# A helical minibinder against a bacterial TIR domain

This site on a TIR domain-containing protein from the Terrabacteria group poses a problem of mixed chemistry. Its hydrophobic side chains lie scattered among glutamines, basic residues and exposed loop backbone, so a binder must cover nonpolar surface while finding partners for the polar groups it shields from water.

Target sequence: MARRVFFSFHYQLDASRVQQIKNMGIVEGQRIVNSNEWETVKRQGDAAIQRWIDDAMKYTSCTIVLVGPQTADRKWVQYEIQHSFDKKRPIFGIYIDQLHDLRGRTTVRGKNPFSRWTIGEGANLKRLDTIIPGYDPNTSWQTPYKVILTNLEDWIEDAVRRGGVYHV

Starting binder, 81 residues: MKKYSKKEALKLIIQLLQKIIKSKSDDEYNKYFFEMMDVYDESNLQEIFPYIIDKREERKEDGGNGYLTDDDIKEIFKEFQ

Backbone model:
């Protein structure tokens, strides 16, 4: 049974790479809306964007942040990370910069999107990037596409087993 | 509501993929990519995407970077005609 997931990504830069992962058929991810639909939501303002994100996440088992060169800098990616944490939803990242686009191109490594967050108090304060994995599919023995294809189900199940409660 | 027959959708997807591969800017790439996704959404042809990716992976095993030629694209879609 495919798990329902929420993909957090940079719409303009990374959509074609994200669609490749969606079409692997391992997970049931949200539909990637076209630019006209997205512009309609954006024109309604931040509250409308938040509601759209909240609705899209509502029945998902896990949030997957697909990390390209500017993903960590996106306001709405950071909202999606915070919202996943606040709702105790499992979350992890995959670096997709070396996953080829439809023209066979790669891009530059982006920042870890979890590194700006800390959780806990006092002596138990921890950076979120020390707790939440960012998987790097760039290996010497398989292409990034095949690494993601082979491991995505296990990465999701590991996230679900960790849960959305981050102990600090 | 569907806008395309299955045959029309395949023809459009082939044409759009050829434009994506030959695109000269990120804006052009994204334009044709999202047009292709609209045709997918209206035609339920999601199963074609894995065949495109499989050919890309095959071309990488041949020692390239996964670039698809016009002939590669035509070959991929012969099975759907």
């Amino acid at each position: 049974m495919a798990r329902r997931v929420f993909f957090s990504f940079h719409y303009q830069l990374d959509a074609s790479r994200v669609q490749q992962i969606k079409n692997m058929g391992i997970v049931e991810g949200q539909r990637i809306v076209n630019s006209n639909e997205w512009e309609t939501v954006k024109r309604q303002g931040d509250a409308a964007i938040q509601r759209w994100i909240d609705d899209a996440m509502k029945y998902t088992s896990c949030t997957i942040v697909l990390v390209g060169p500017q993903t960590a800098d996106r306001k709405w990616v950071q909202y999606e990370i915070q919202h996943s944490f606040d709702k105790k939803r499992p979350i992890f990242g995959i670096y997709i910069d070396q996953l080829h686009d439809l023209r066979g191109r790669t891009t530059v490594r982006g920042k870890n999107p979890f590194s700006r967050w800390t959780i806990g108090e006092g002596a138990n304060l921890k950076r979120l990037d020390t707790i939440i994995p960012g998987y790097d599919p760039n290996t010497s023995w398989q292409t990034p596409y095949k690494v993601i294809l082979t491991n995505l189900e296990d990465w999701i199940e590991d996230a679900v087993r960790r849960g959305g409660v981050y102990h600090v | 509501m569907k806008k395309y027959s299955k045959k029309e959708a395949l023809k459009l997807i082939i044409q759009l993929l050829q434009k994506i591969i030959k695109s000269k800017s990120d804006d052009e790439y994204n334009k044709y990519f999202f047009e292709m996704m609209d045709v997918y959404d209206e035609s339920n042809l999601q199963e074609i995407f894995p065949y495109i990716i499989d050919k890309r992976e095959e071309r990488k095993e041949d020692g390239g970077n996964g670039y698809l030629t016009d002939d590669d694209i035509k070959e991929i879609f012969k099975e759907f005609q």

Every structure and binding outcome here comes from prediction, and none is measured.

In the starting model, the binder's helix 2 lies along target Y11 to Q19, the end of helix 1 meets the target loop around L102, and helix 3 reaches target Q20, H100 and Y145. Each mutant carries one edit and is compared with the working design, the best so far. An edit is carried forward only if it ranks better.

## Helices 2 and 3 and the loop after helix 1

The R56E mutant, in helix 3, ranks worse. The binder's arginine lies against target H100 and hydrogen-bonds to target Q20 and the backbone of H100 and D101. Glutamate only grazes target D101 and L102, and binder K60 also loses its hydrogen bond to H100. A shorter, acidic side chain probably cannot replace arginine's reach or its donor groups.

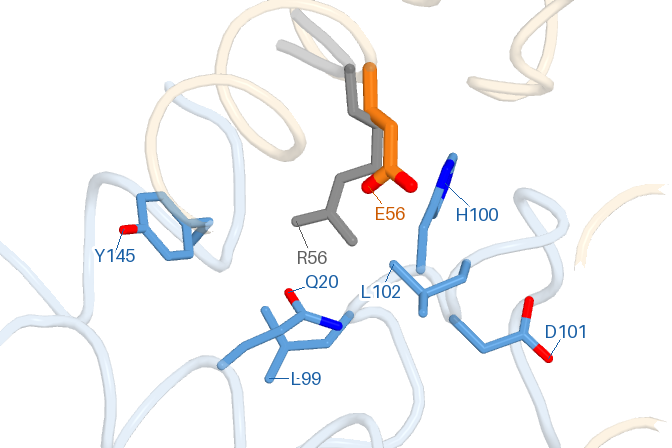
R56E near target Q20, H100, D101 and L102, with the old side chain gray, the new one orange and target residues blue. In every panel, a dashed line is a polar contact in that particular model; the description keeps to bonds found in a majority of the models.

With Y29A, in helix 2, predicted binding is greatly reduced. The tyrosine nestles among target S16, D101, L102 and R103, hydrogen-bonding to S16 and the L102 backbone. Alanine offers neither ring nor hydroxyl, and the model no longer places the binder reliably, which suggests that this bridge between the target's helix and loop is an anchor.

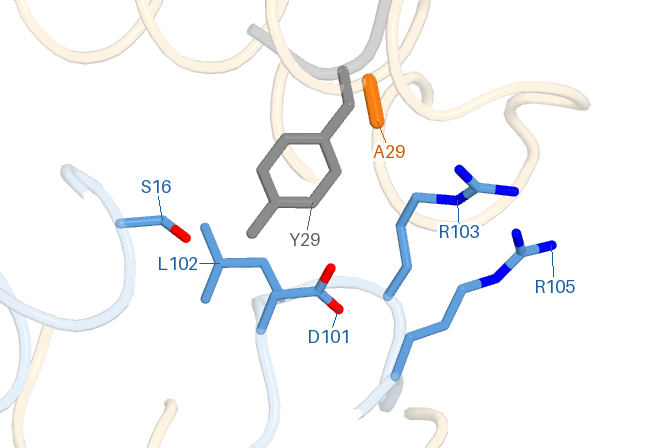
Y29A beside target S16, D101, L102 and R103.

D26W, early in helix 2, comes out far behind in the prediction. The aspartate forms a salt bridge with target R105, whereas the tryptophan mutant yields no dependable complex. Lost charge pairing, added bulk or both could be responsible.

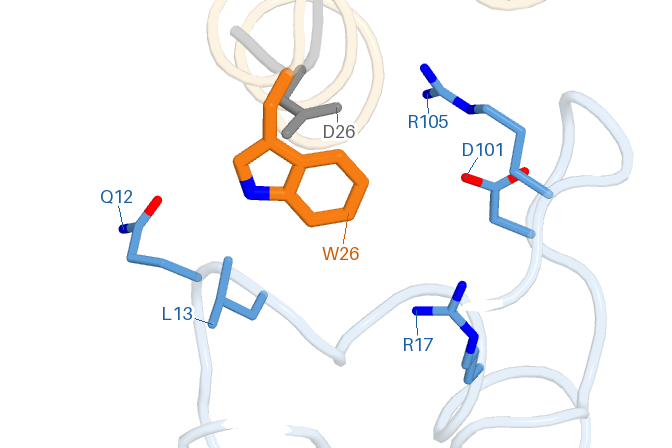
D26W with target Q12, R17, D101 and R105.

E61T, in helix 3, leaves predicted binding essentially unchanged, so glutamate stays. Its salt bridge to target K146 disappears, and threonine finds no lasting partner. This ion pair seems to add little, as is common where water competes for the charges.

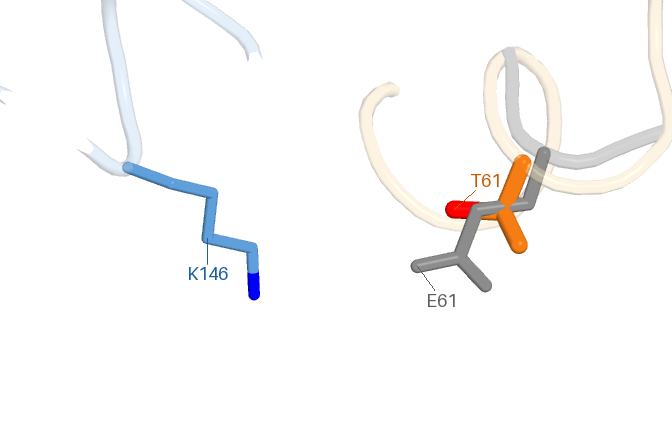
E61T and target K146.

The predicted effect of F34A, in helix 2, is strongly negative. The phenylalanine rests on target Y11 and A15, and with alanine the binding arrangement becomes uncertain. A methyl group is probably too small to cover this hydrophobic patch.

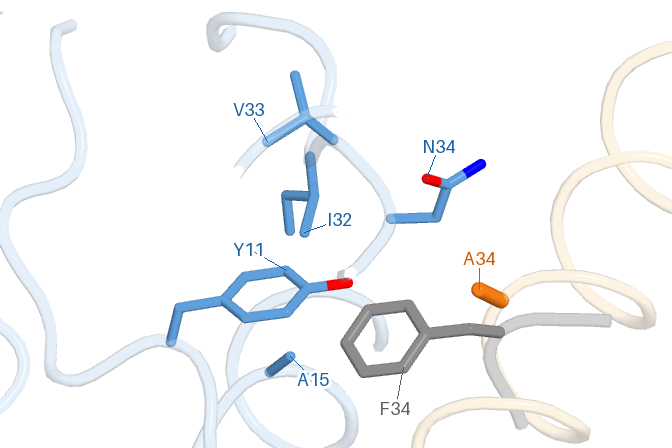
F34A near target Y11, A15 and I32.

Y29F ranks far worse. It keeps the ring that sits between target S16 and L102 but removes the hydroxyl that can hydrogen-bond to them. As with alanine, no trustworthy pose emerges, so the ring alone appears insufficient at this position.

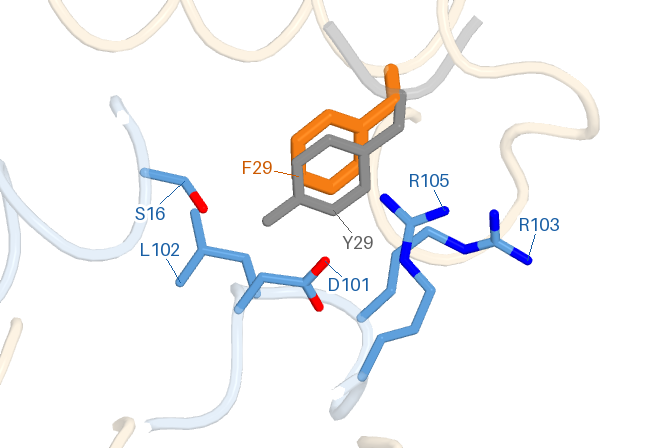
Y29F among target S16, D101, L102 and R103.

With F34N the modelled interaction gets much weaker. A polar amide replaces the ring that covers target Y11 and A15, and the model cannot settle on a complex. Taken with the alanine result, this points to a need for a large nonpolar side chain.

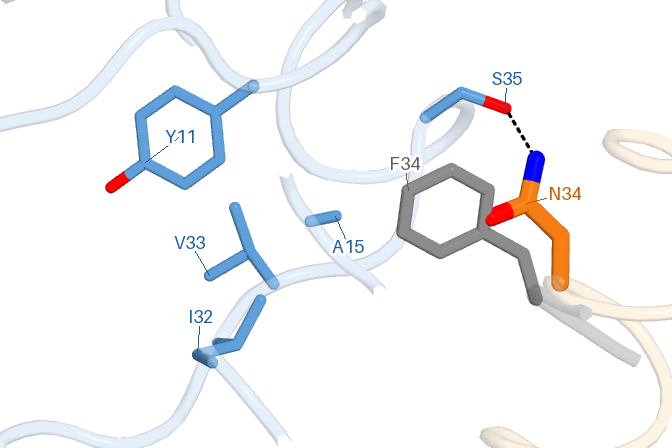
F34N beside target Y11, A15 and I32.

S23Q, in the loop after helix 1, comes out behind in the prediction. The serine's backbone hydrogen-bonds to target R103, while the mutant's placement is unreliable. Glutamine has the same backbone groups, so that contact alone does not explain the loss; serine may help shape the binder's turn.

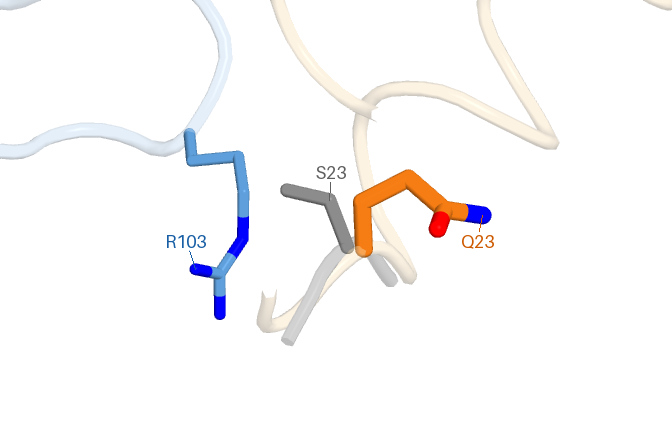
S23Q next to target R103.

Predicted binding is reduced by N30G, in helix 2. The asparagine hydrogen-bonds to the backbone of target Q12, and glycine makes no persistent contact. Besides giving up that bond, glycine may loosen the helix that carries binder Y29 and F34.

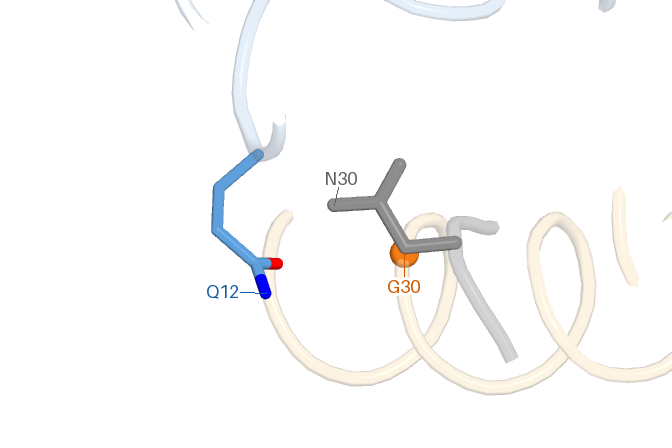
N30G and target Q12.

## The rim near target R103, Q19 and N23

Y67Q, in the loop after helix 3, ranks better and replaces the starting sequence as the working design. Tyrosine and glutamine both just brush target R103, so the contacts do not account for the gain. A smaller polar residue may simply suit this binder loop.

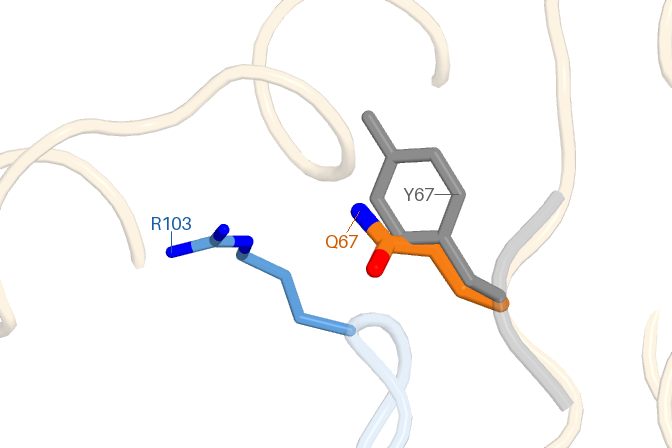
Y67Q near target R103.

On this background, M37L in helix 2 ranks far worse. The methionine lies against target Q19, and leuciine keeps that contact while adding target I32. Binder R56 and E57 also gain contacts, but binder F49 draws away from target Q20 and L102, and binder P50 from target N23. The branched side chain may shift how helix 3 sits in this version of the binder, at a cost that outweighs the local gain.

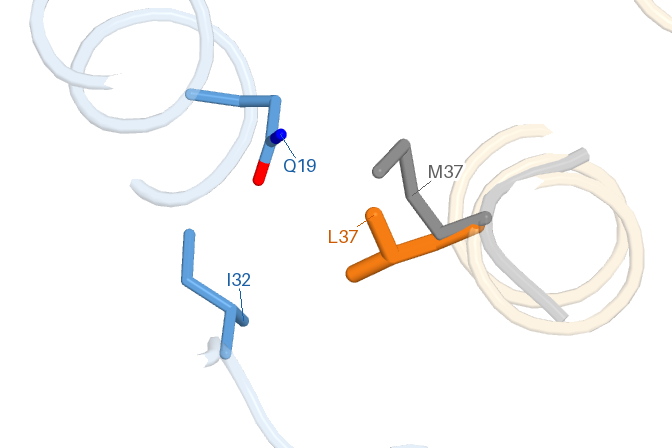
M37L with target Q19 and I32.

The modelled interaction gets weaker with I21Q, at the end of helix 1. The isoleucine's backbone hydrogen bond to target R103 gives way to faint contact with L102 and R103. Binder R56 rearranges too, trading its bonds to target Q20 and the H100 backbone for the backbone of D101 and L102, and binder P50 leaves target N23. The replacement contacts apparently do not compensate.

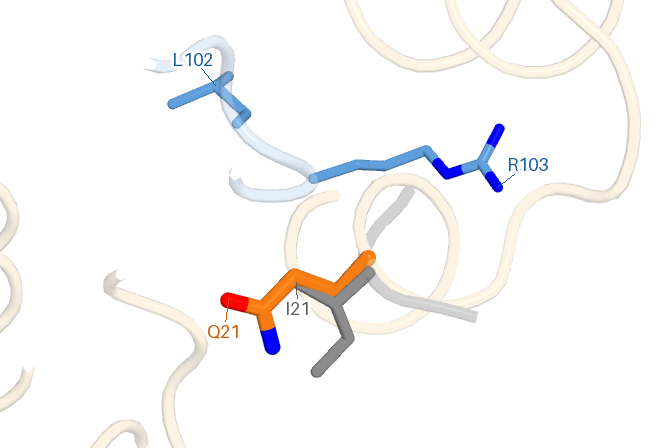
I21Q beside target L102 and R103.

Q46D, in the loop before helix 3, comes out ahead in the prediction and joins Y67Q in the working design. The glutamine's backbone hydrogen-bonds to target N23, yet aspartate has no consistent contact with the target, so direct contacts leave the gain unexplained. Aspartate often stabilizes turns and helix starts, which is one possible reason.

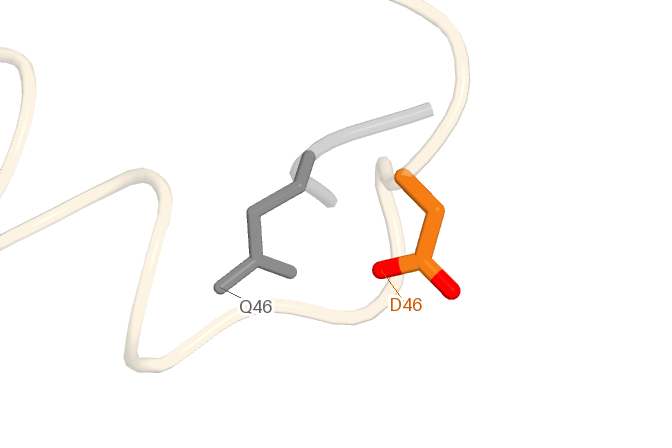
Q46D with the old binder laid onto the new pose and no target residue close enough to be drawn.

## Helix 3 and the loop beyond it

E57Q has a negative predicted effect. The glutamate hydrogen-bonds to target T143 and leans on Y145, while glutamine keeps only the Y145 contact. Binder R56 and Q67 gain some packing, but binder Y40 loses its bond to target N23, and binder F49 parts from target Q20 and N23. A carboxylate is a stronger acceptor than an amide and may also suit the nearby target K146.

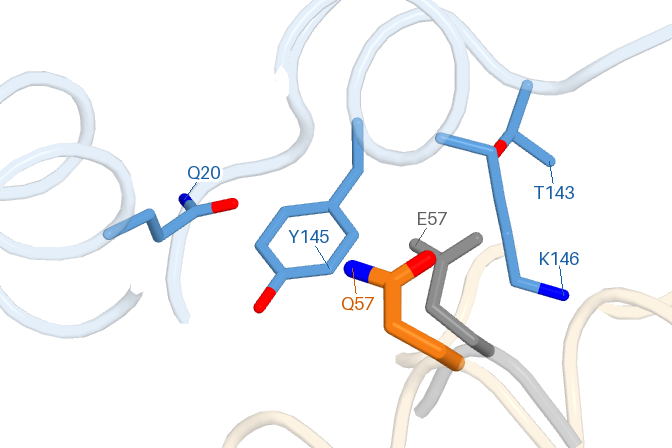
E57Q near target T143, Y145 and K146.

Predicted binding is sharply reduced with R56H. Histidine preserves the packing against target H100 and the bond to its backbone, but loses the bond to target Q20. Binder F49 also leaves Q20, and binder Y40 loses its bond to target N23. Both replacements at position 56 lack the Q20 bond, suggesting that arginine's value lies in spanning the target's helix and loop.

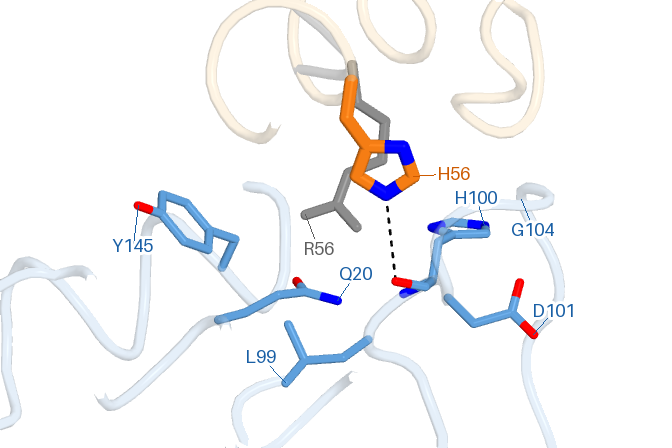
R56H among target Q20, H100 and D101.

G66A, in the loop after helix 3, improves predicted binding and is carried forward. Glycine has no stable contact, whereas alanine settles against target H100 and G104. Binder D38 gains a hydrogen bond to target N34, while binder K60 loses one to target H100. The methyl probably fills a small gap and may also stiffen the binder's loop.

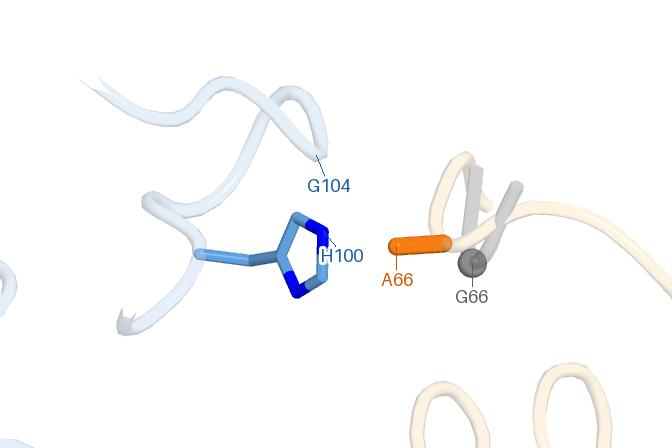
G66A beside target H100 and G104.

## Helices 1 and 2 near target L102 and I32

M37L, now on a working design that includes D46 and A66, ranks about the same and is not adopted. Leucine again adds target I32 to the Q19 contact, but this time nothing is lost elsewhere. Its earlier penalty therefore seems to depend on the surrounding binder, and reaching I32 brings no net gain in either setting.

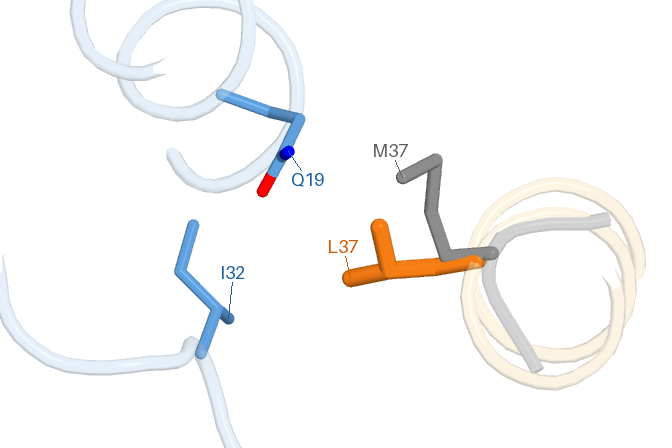
M37L near target Q19 and I32.

With I21Q on the same working design, predicted binding is about unchanged, and isoleucine stays. Here glutamine retains the backbone bond to target R103 and adds a bond to the backbone of target L102, while binder Q67 comes to rest on R103. Keeping the R103 bond may be why the edit is now tolerated, though the extra contacts bring no evident benefit.

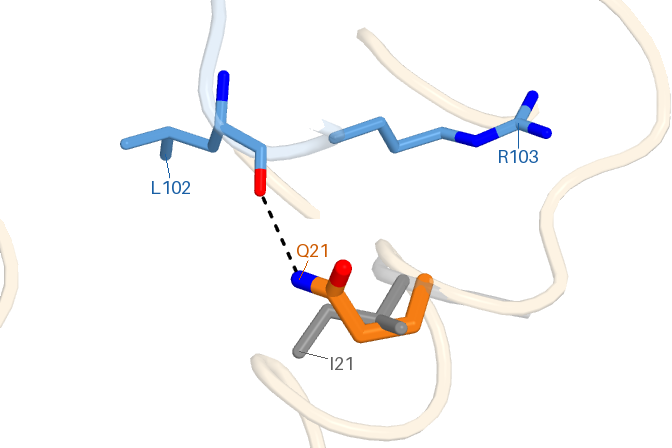
I21Q with target L102 and R103.

## The interface as a whole

The best design combines Q46D, G66A and Y67Q. It ranks far better than the start, and its interface is predicted with confidence.

Final binder: MKKYSKKEALKLIIQLLQKIIKSKSDDEYNKYFFEMMDVYDESNLDEIFPYIIDKREERKEDGGNAQLTDDDIKEIFKEFQ

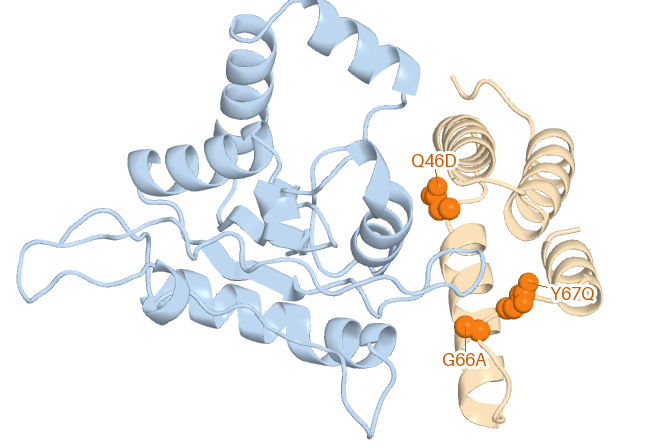
The whole final complex, with the target pale blue, the binder pale orange and the side chains that differ from the start as orange spheres.

The predictions favor an interface carried by tyrosine at binder position 29, whose ring and hydroxyl engage target S16 and L102; a large hydrophobic ring at 34, over target Y11 and A15; and arginine at 56, linking target Q20 to the H100 backbone. Binder F33 and F49 add nonpolar packing around target Q19 and L102, although no edit tests them directly.

Around this core, the predictions prefer binder D26 opposite target R105, binder N30 at the target Q12 backbone, binder E57 at target T143, and serine at binder position 23. The salt bridge from binder E61 appears dispensable. The predicted gains come from the binder's loops: alanine at 66 against target H100 and G104, and aspartate at 46 and glutamine at 67 for reasons the contacts do not reveal.

The edits to avoid, by these predictions, are trimming the aromatic anchors, removing the hydroxyl at 29, shortening the arginine at 56, neutralizing 57, and placing tryptophan at 26 or glycine at 30. Leucine at 37 and glutamine at 21 are neutral at best, so any added contact should be weighed against what moves elsewhere in the interface.